Researcher: The target is RNA 2',3'-cyclic phosphodiesterase from Bacillaceae: MEKNPHYFLAVRLPKEAKQLLHEKAEQLKSELKFARWVHPEDYHITLAFLGNASCSQLNRTKELVQKNINGTSVFSLTIQHFGTFGRKDSPRIFWAGLHKEERLHQLRNLVFSACEKAGFQLETRPFSPHITLARKWTGSSSFSPVFLTENNSIEKEPITFEAKDVVLYQTHFEKTPKYEAVATFPLLTE

The starting design is an 84-residue minibinder: QLEKELEELLDEIEDELLDQMGIYAYFLEEDSSSSSSSLSPEEKKQKARFKARFEKYKASYKEYLEDYLKRKAASSSGSSLFSQ

Co-folded model of the target and the binder:
């Protein structure tokens, strides 16, 4: 029995999109020296990070998320570029980015509001949707930002998928893959 | 050594927490030359709250990791850890 596990709400990628993105990430590993590469089953777009939660907080979160996203239709997302967060010469996060999609921002706002109503105090930072591929640059040379402009295979062959549900994940840091789907909230198909 | 194993696990988890919390803009600045001296009072307040929550979550994981390592050591029947 785990004590004080962490939870978050996210959009998950379908299996086919995970596979395609993983193939592109594998092509990059020989050139990009990051300490940790994300397992493809763990690819996701975080909507709200909850941290620790009691059983009662989780039950309330599940109810409010379901209620708030009720009637939200499925929509398409397109992965089409790479980027980094952190220092330009030593990034902390290497990620796959999405074409701008307002419906993703609207979905995040609904989920975020539900989590606040459930009693979580969440960060009020702007939403920066991304799919993390790797963490912590460890190359002996500085990371070259030119790589992002010269490695445009994802721009030439974007990955389009449907956001079909919101998932409540539990983190199991000792496992690989480490995220367990503990609740799923389907979007409306029409 | 349990302490070294704990520190390695905490380091790994720290990267994940920073990513999940979206802290990169305020705690692990991407451009240190322009960030800290130009922050508004509201931005400084948000950064302090962000750092406090990060430390709280990291401490929570430390407790979890200590319990995990104790259970892992206990489940290794016949190991010298049981004889101590």
């Amino acid at each position: 029995m785990e004590k004080n596990p962490h939870y978050f709400l996210a959009v998950r990628l379908p299996k086919e999109a995970k596979q395609l993105l993983h193939e592109k990430a594998e092509q990059l590993k020989s050139e990009l020296k990051f300490a940790r590469w994300v397992h493809p089953e763990d690819y996701h777009i975080t909507l709200a990070f909850l941290g620790n939660a009691s059983c009662s907080q989780l039950n309330r979160t599940k109810e409010l998320v379901q209620k708030n996203i009720n009637g939200t239709s499925v929509f398409s997302l397109t992965i089409q570029h790479f980027g980094t967060f952190g220092r330009k010469d030593s990034p902390r996060i290497f990620w796959a980015g999405l074409h701008k999609e307002e419906r993703l921002h609207q979905l995040r706002n609904l989920v975020f509001s539900a989590c606040e109503k459930a009693g979580f105090q969440l960060e009020t930072r702007p939403f920066s949707p991304h799919i993390t591929l790797a963490r912590k640059w460890t190359g002996s040379s500085s990371f070259s930002p030119v790589f992002l402009t010269e490695n445009n295979s994802i721009e030439k062959e974007p990955i389009t998928f449907e956001a079909k549900d919101v998932v409540l994940y539990q983190t199991h840091f000792e496992k690989t893959p480490k995220y367990e789907a503990v609740a799923t909230f389907p979007l409306l198909t029409e | 050594q349990l302490e070294k194993e704990l520190e390695e696990l905490l380091d790994e988890i720290e990267d994940e927490l920073l990513d999940q919390m979206g802290i990169y803009a305020y705690f692990l600045e991407e451009d240190s030359s322009s960030s800290s001296s130009s922050l508004s009072p509201e931005e400084k307040k948000q950064k302090a709250r962000f750092k406090a929550r990060f430390e709280k979550y990291k401490a929570s994981y430390k407790e979890y990791l200590e319990d995990y390592l104790k259970r892992k050591a206990a489940s290794s029947s016949g190991s010298s850890l049981f004889s101590q």

What is the site like?

Modeller: It spans target strands and loops, with polar H44, T46, H130 and T132, aromatic F49 and F173, and basic R36, R92, R135, K136 and K178. The binder meets it mainly with helices 1 and 3. All structures and binding effects here are model predictions, not experimental findings.

Researcher: Does the first candidate, E29K/Y57S, make the binder less effective?

Modeller: No, it is predicted to be about equally effective, so the starting design remains the running best. Binder Y57 lies against target H6, F49 and G51, while the small serine only grazes H6 and F49. Position 29 goes from marginal contact to none that persists. The contacts don't explain why losing the ring is tolerated.

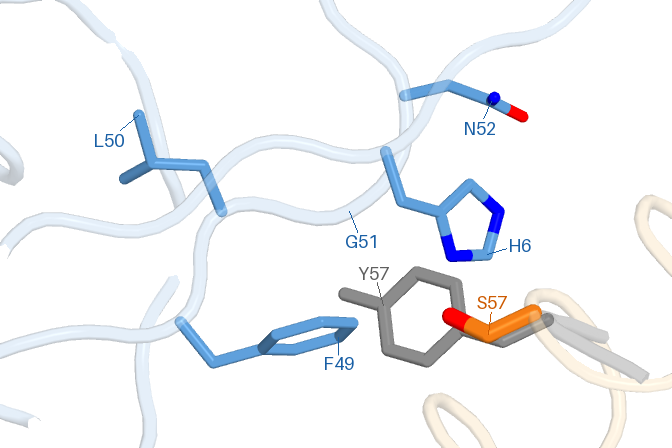
Y57S near target H6, F49 and G51, with the old side chain gray, the new one orange and target residues blue. Only one of the repeated predictions is pictured each time, with dashes for its possible hydrogen bonds; only those that persist from model to model count as bonds in the text.

Researcher: Rate E12Q as positive, negative or null for affinity.

Modeller: Null, by prediction. In helix 1, glutamine rests against target R36 just as glutamate does, suggesting that this contact needs no negative charge.

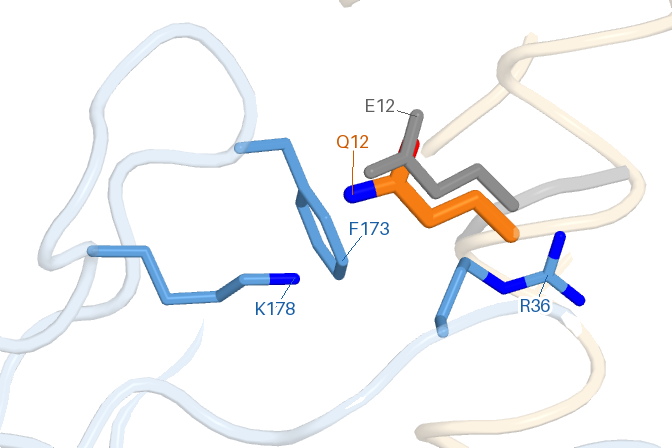
E12Q with target R36, F173 and K178.

Researcher: What does E12W do to the strength of the complex?

Modeller: Nothing notable in the model. The larger tryptophan keeps target R36 and reaches K178, but binder D15 loses its salt bridge to target R36. Gains and losses may cancel.

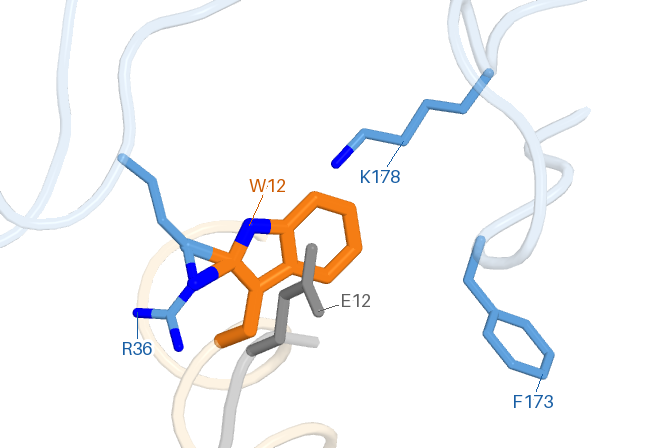
E12W with target R36, F173 and K178.

Researcher: Would D19Y/E30I bind better or worse than the running best?

Modeller: Worse; predicted binding drops. Binder D19, in helix 1, hydrogen-bonds to target H130 and T132 and pairs with R135. Tyrosine bonds to target T46 and T132, but gives up the H130 bond and the salt bridge. That seems the likelier cause, since binder position 30 has little contact either way, though the edits aren't separated.

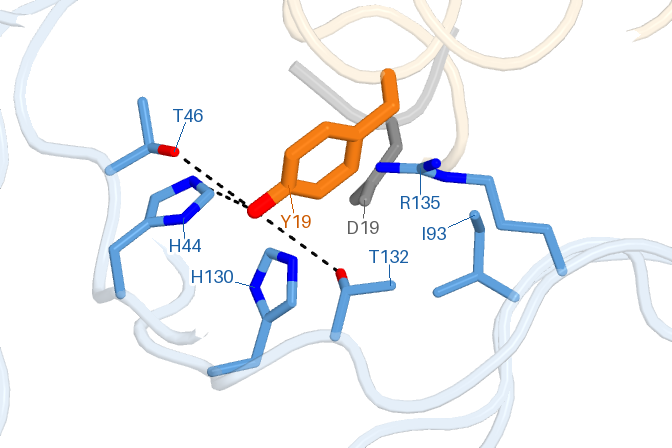
D19Y among target T46, H130, T132 and R135.

Researcher: Does E16D/F50W make it a weaker binder?

Modeller: No, a stronger one by prediction, and it becomes the running best. The shorter aspartate in helix 1 keeps its links to target K178 and Y179, adds a salt bridge to R135 and touches F173. In helix 3, tryptophan drops phenylalanine's contact with target R125 but hydrogen-bonds to E123 through the donor its ring supplies. Either edit could be responsible.

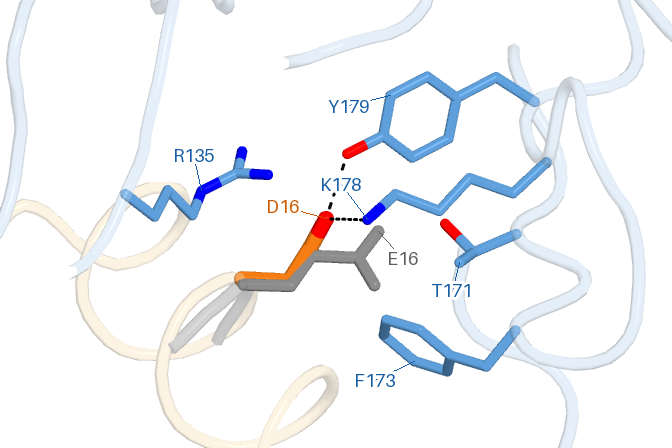
E16D with target R135, F173, K178 and Y179.

Researcher: Y64R: good idea or bad idea for binding?

Modeller: Bad here; computed binding drops. Binder Y64, in helix 3, lies against target E2 and E174 and hydrogen-bonds to E174. Arginine leaves E174, pairing with target E2 and bonding to the backbone of K3 and N4. Binder E12 and D16 also lose target F173, so the new contacts may not repay the rearrangement.

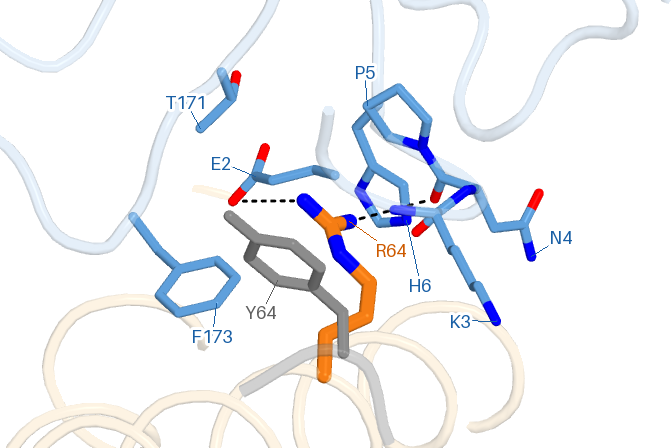
Y64R with target E2, K3, N4, P5 and F173.

Researcher: Does Y64K make the binder less effective?

Modeller: Yes, less effective in the prediction. The flexible lysine only brushes target K3 and P5. Despite its positive charge it engages neither E2 nor E174 on the target, apparently leaving the tyrosine's contacts unreplaced.

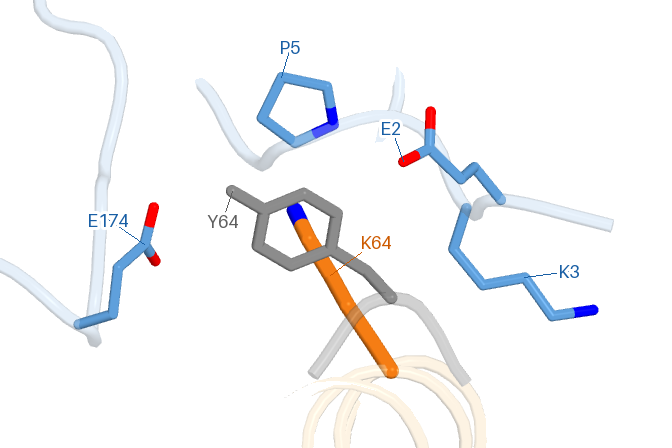
Y64K with target E2, K3, P5 and E174.

Researcher: How would you rate G22D/Y64F for affinity?

Modeller: Negative, the model suggests. Phenylalanine still lies against target E174 but has no hydroxyl to bond with it, and contact with target E2 goes. In the binder loop after helix 1, D22 gains a backbone hydrogen bond to target R125, though it gives up glycine's flexibility. Neither edit can be singled out.

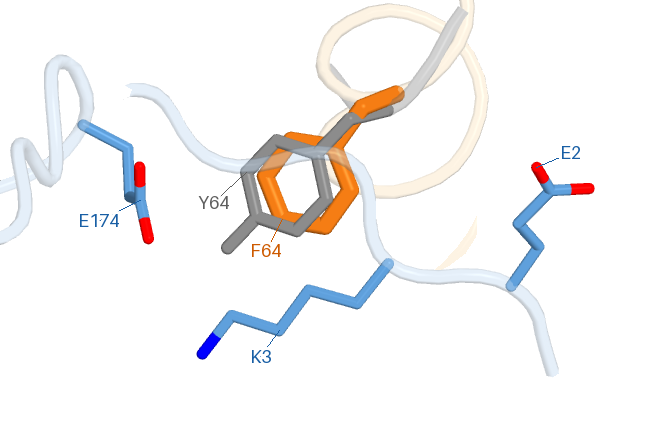
Y64F with target E2, K3 and E174.

Researcher: What does G22A do to the strength of the complex?

Modeller: Nothing notable is predicted. The pose shifts, and alanine touches target R92 where glycine skims R125. Binder D15 gains salt bridges to target R135 and K178, while binder D11 and E12 lose theirs to target R36 and K178. It looks like an even trade.

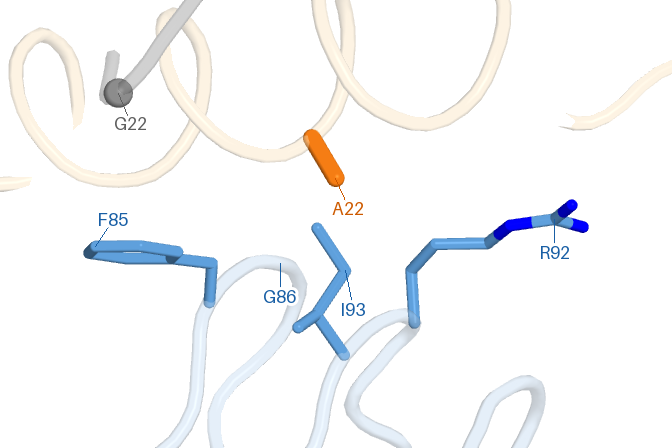
G22A near target F85, R92 and I93, with the old binder laid onto the new pose.

Researcher: Should I expect D19S/Q20S to bind better or worse than the running best?

Modeller: Far worse, by prediction. Binder S19 keeps a hydrogen bond to target T132 but loses I93, H130 and R135. Binder Q20 bonds to target H44 and T46 and lies against F8 and F49, whereas serine retains only F49. Serine is polar too, but probably too short to sustain this network, and it lacks aspartate's charge.

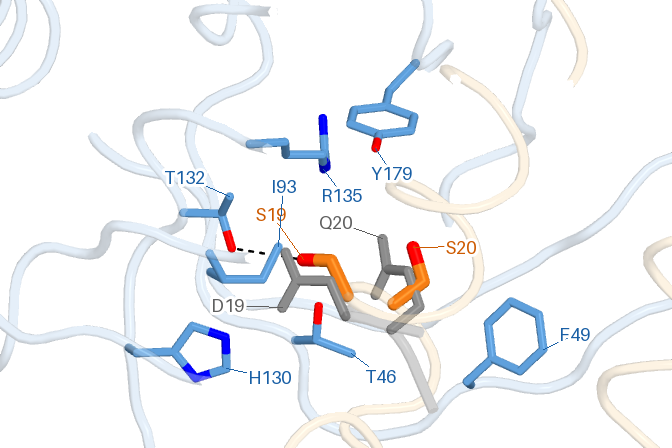
D19S/Q20S with target T46, F49, H130, T132 and R135.

Researcher: Does W50H/S60L make it a weaker binder?

Modeller: Not weaker, just equivalent in the model, so it isn't kept. Histidine stays against target E123 and leucine against target N52, each without the earlier hydrogen bond. Those helix 3 bonds appear dispensable as long as contact remains.

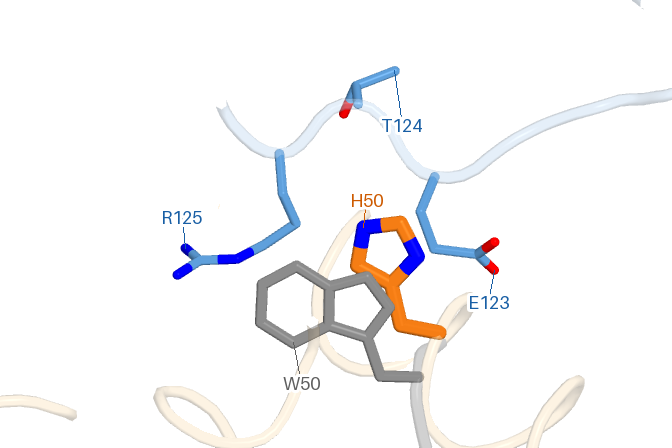
W50H with target E123, T124 and R125.

Researcher: Is E12Y a good or bad idea for binding?

Modeller: Bad; predicted binding drops. In this running best, binder E12 forms a salt bridge with target K178. Tyrosine keeps contact with target R36, F173 and K178, but loses that pairing. The starting design lacks the bridge, which may explain why it tolerates uncharged glutamine and tryptophan.

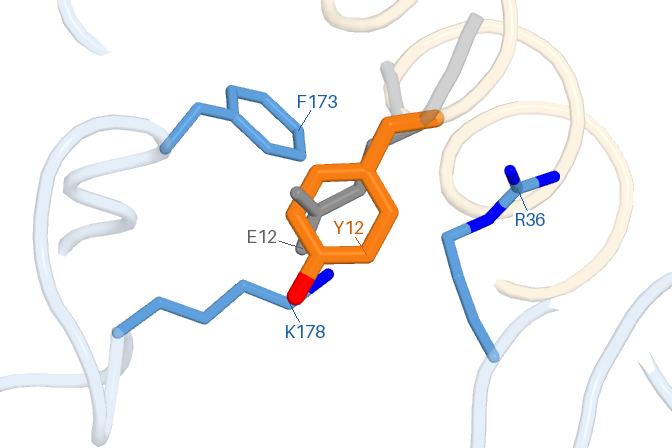
E12Y with target R36, F173 and K178.

Researcher: Does L18R/G22P make the binder less effective?

Modeller: Yes, according to the model. Arginine in helix 1 puts a positive charge close to target R92, where leucine scarcely makes contact. Proline reaches target E123, while binder Q20 loses its bond to target H44 and binder Y24 leaves target F85. Repulsion, a stiffened loop or both could be at fault.

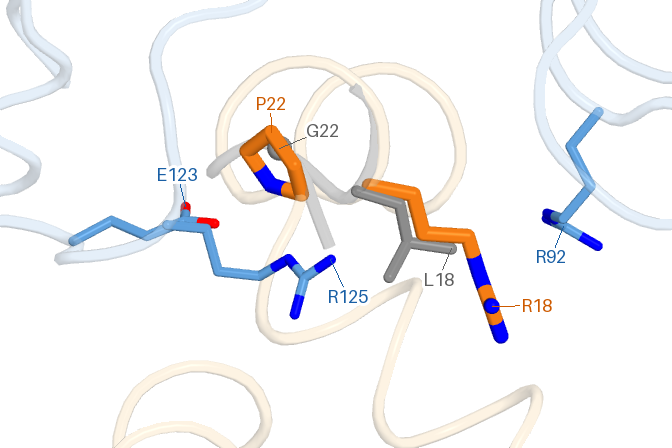
L18R/G22P with target R92, E123 and R125.

Researcher: Rate M21Q/L28M for affinity.

Modeller: Strongly negative, by prediction, and the contacts hardly explain it. Binder Q21, like methionine, touches target F49 and bonds through its backbone to R125. Position 28, in helix 2, still only skims target G86. A polar amide may suit the F49 ring less than hydrophobic methionine does, but that edit isn't isolated.

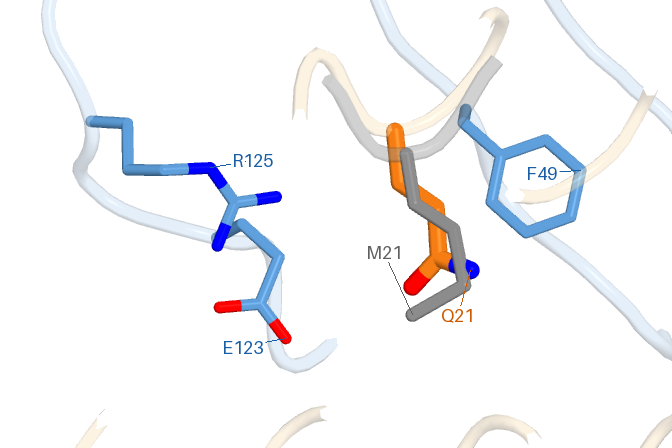
M21Q with target F49, E123 and R125.

Researcher: What does Y24P/Y61A do to the strength of the complex?

Modeller: It strengthens the modelled complex and becomes the running best. Proline in the loop gives up tyrosine's contacts with target F85 and R92. Alanine in helix 3 keeps target F173 but loses H6 and the hydrogen bonds to the T171 and F173 backbone. Meanwhile binder Y57 and S60 engage target H6, and binder Y64 reaches target F173. Less bulk may let helix 3 settle, or proline may steady the loop.

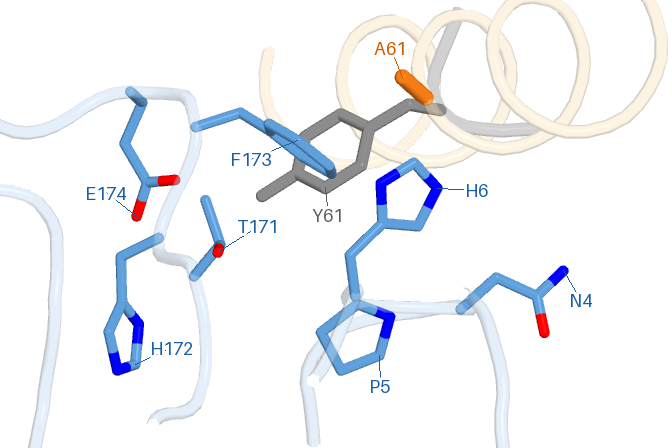
Y61A with target H6, T171 and F173.

Researcher: Would L17W/Y68F bind better or worse than this running best?

Modeller: Worse, in the prediction. Binder L17 rests on target F49; tryptophan adds target H6 and F173, including a hydrogen bond to H6. Position 68 stays against target E174. Binder D15 and D16 lose close contact with target K136 and R135, so the big ring may nudge helix 1, though Y68F could contribute.

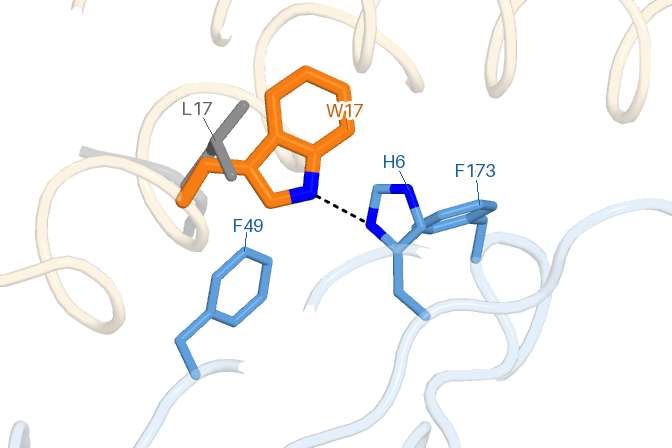
L17W with target H6, F49 and F173.

Researcher: On this background, does Y64R make a weaker binder?

Modeller: No, it is predicted to be equivalent, and isn't kept. Arginine touches target K3, N4 and P5, giving up tyrosine's hydrogen bonds to E2 and E174. This time binder D16 and L17 gain target F173 and H6, contacts they lose with the earlier Y64R. That may compensate, so the edit's cost seems to depend on its surroundings.

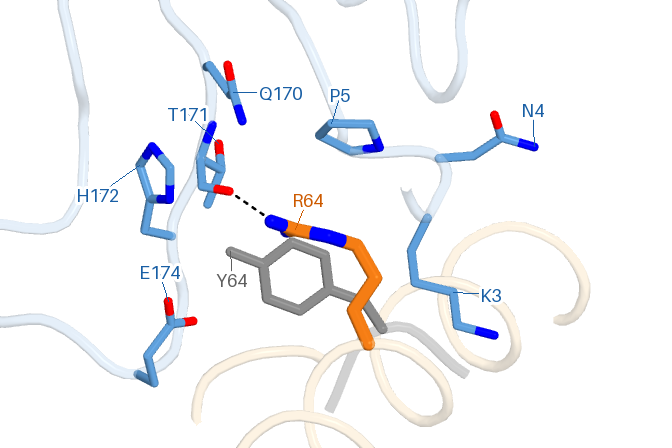
Y64R with target K3, N4, P5 and E174.

Researcher: I13V: good idea or bad idea?

Modeller: Good; predicted affinity rises, and the edit is kept. Valine, one carbon smaller, still presses against target F173. Binder D16 now touches F173 too, though it loses close contact with target R135, and binder L17 reaches target H6. The trim may let helix 1 fit more snugly.

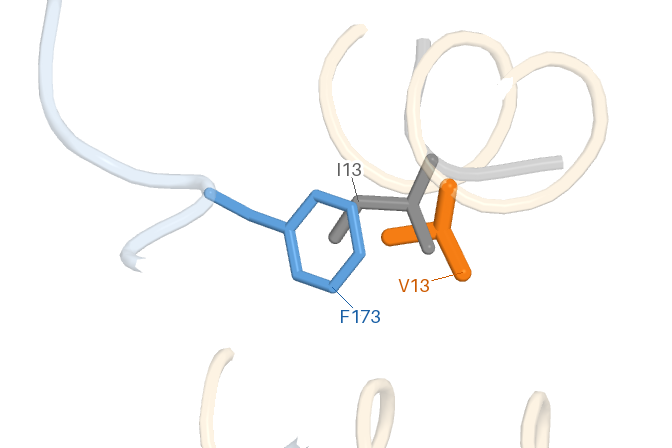
I13V beside target F173.

Researcher: Which design is best overall?

Modeller: The one carrying I13V/E16D/Y24P/F50W/Y61A, with a confidently modelled interface and far better predicted binding than the start: QLEKELEELLDEVEDDLLDQMGIPAYFLEEDSSSSSSSLSPEEKKQKARWKARFEKYKASAKEYLEDYLKRKAASSSGSSLFSQ

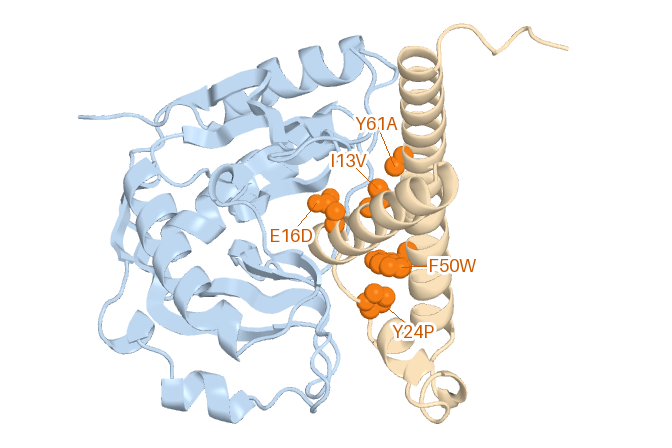
The final complex, target pale blue and binder pale orange, with side chains that differ from the start as orange spheres.

Researcher: What does this target want from a binder?

Modeller: The predictions favor an acidic helix 1, with binder D11, E12, D15 and D16 facing the target's basic R36, R92, K136 and K178. They favor binder D19 bonding to target H130 and T132, Q20 reaching target T46, and hydrophobic L17 and M21 against target F49. Beside target F173, they favor compact V13 and, together with P24, A61. Tyrosine at binder position 64, bonded to target E174, is never bettered, while positions 50 and 60 seem more forgiving.

They disfavor uncharged tyrosine at position 12 once the bridge to target K178 exists, and lysine at 64. On evidence from paired edits, they also argue against serines at 19 and 20, large rings at 17 or 19, glutamine at 21, and positive charge next to target R92.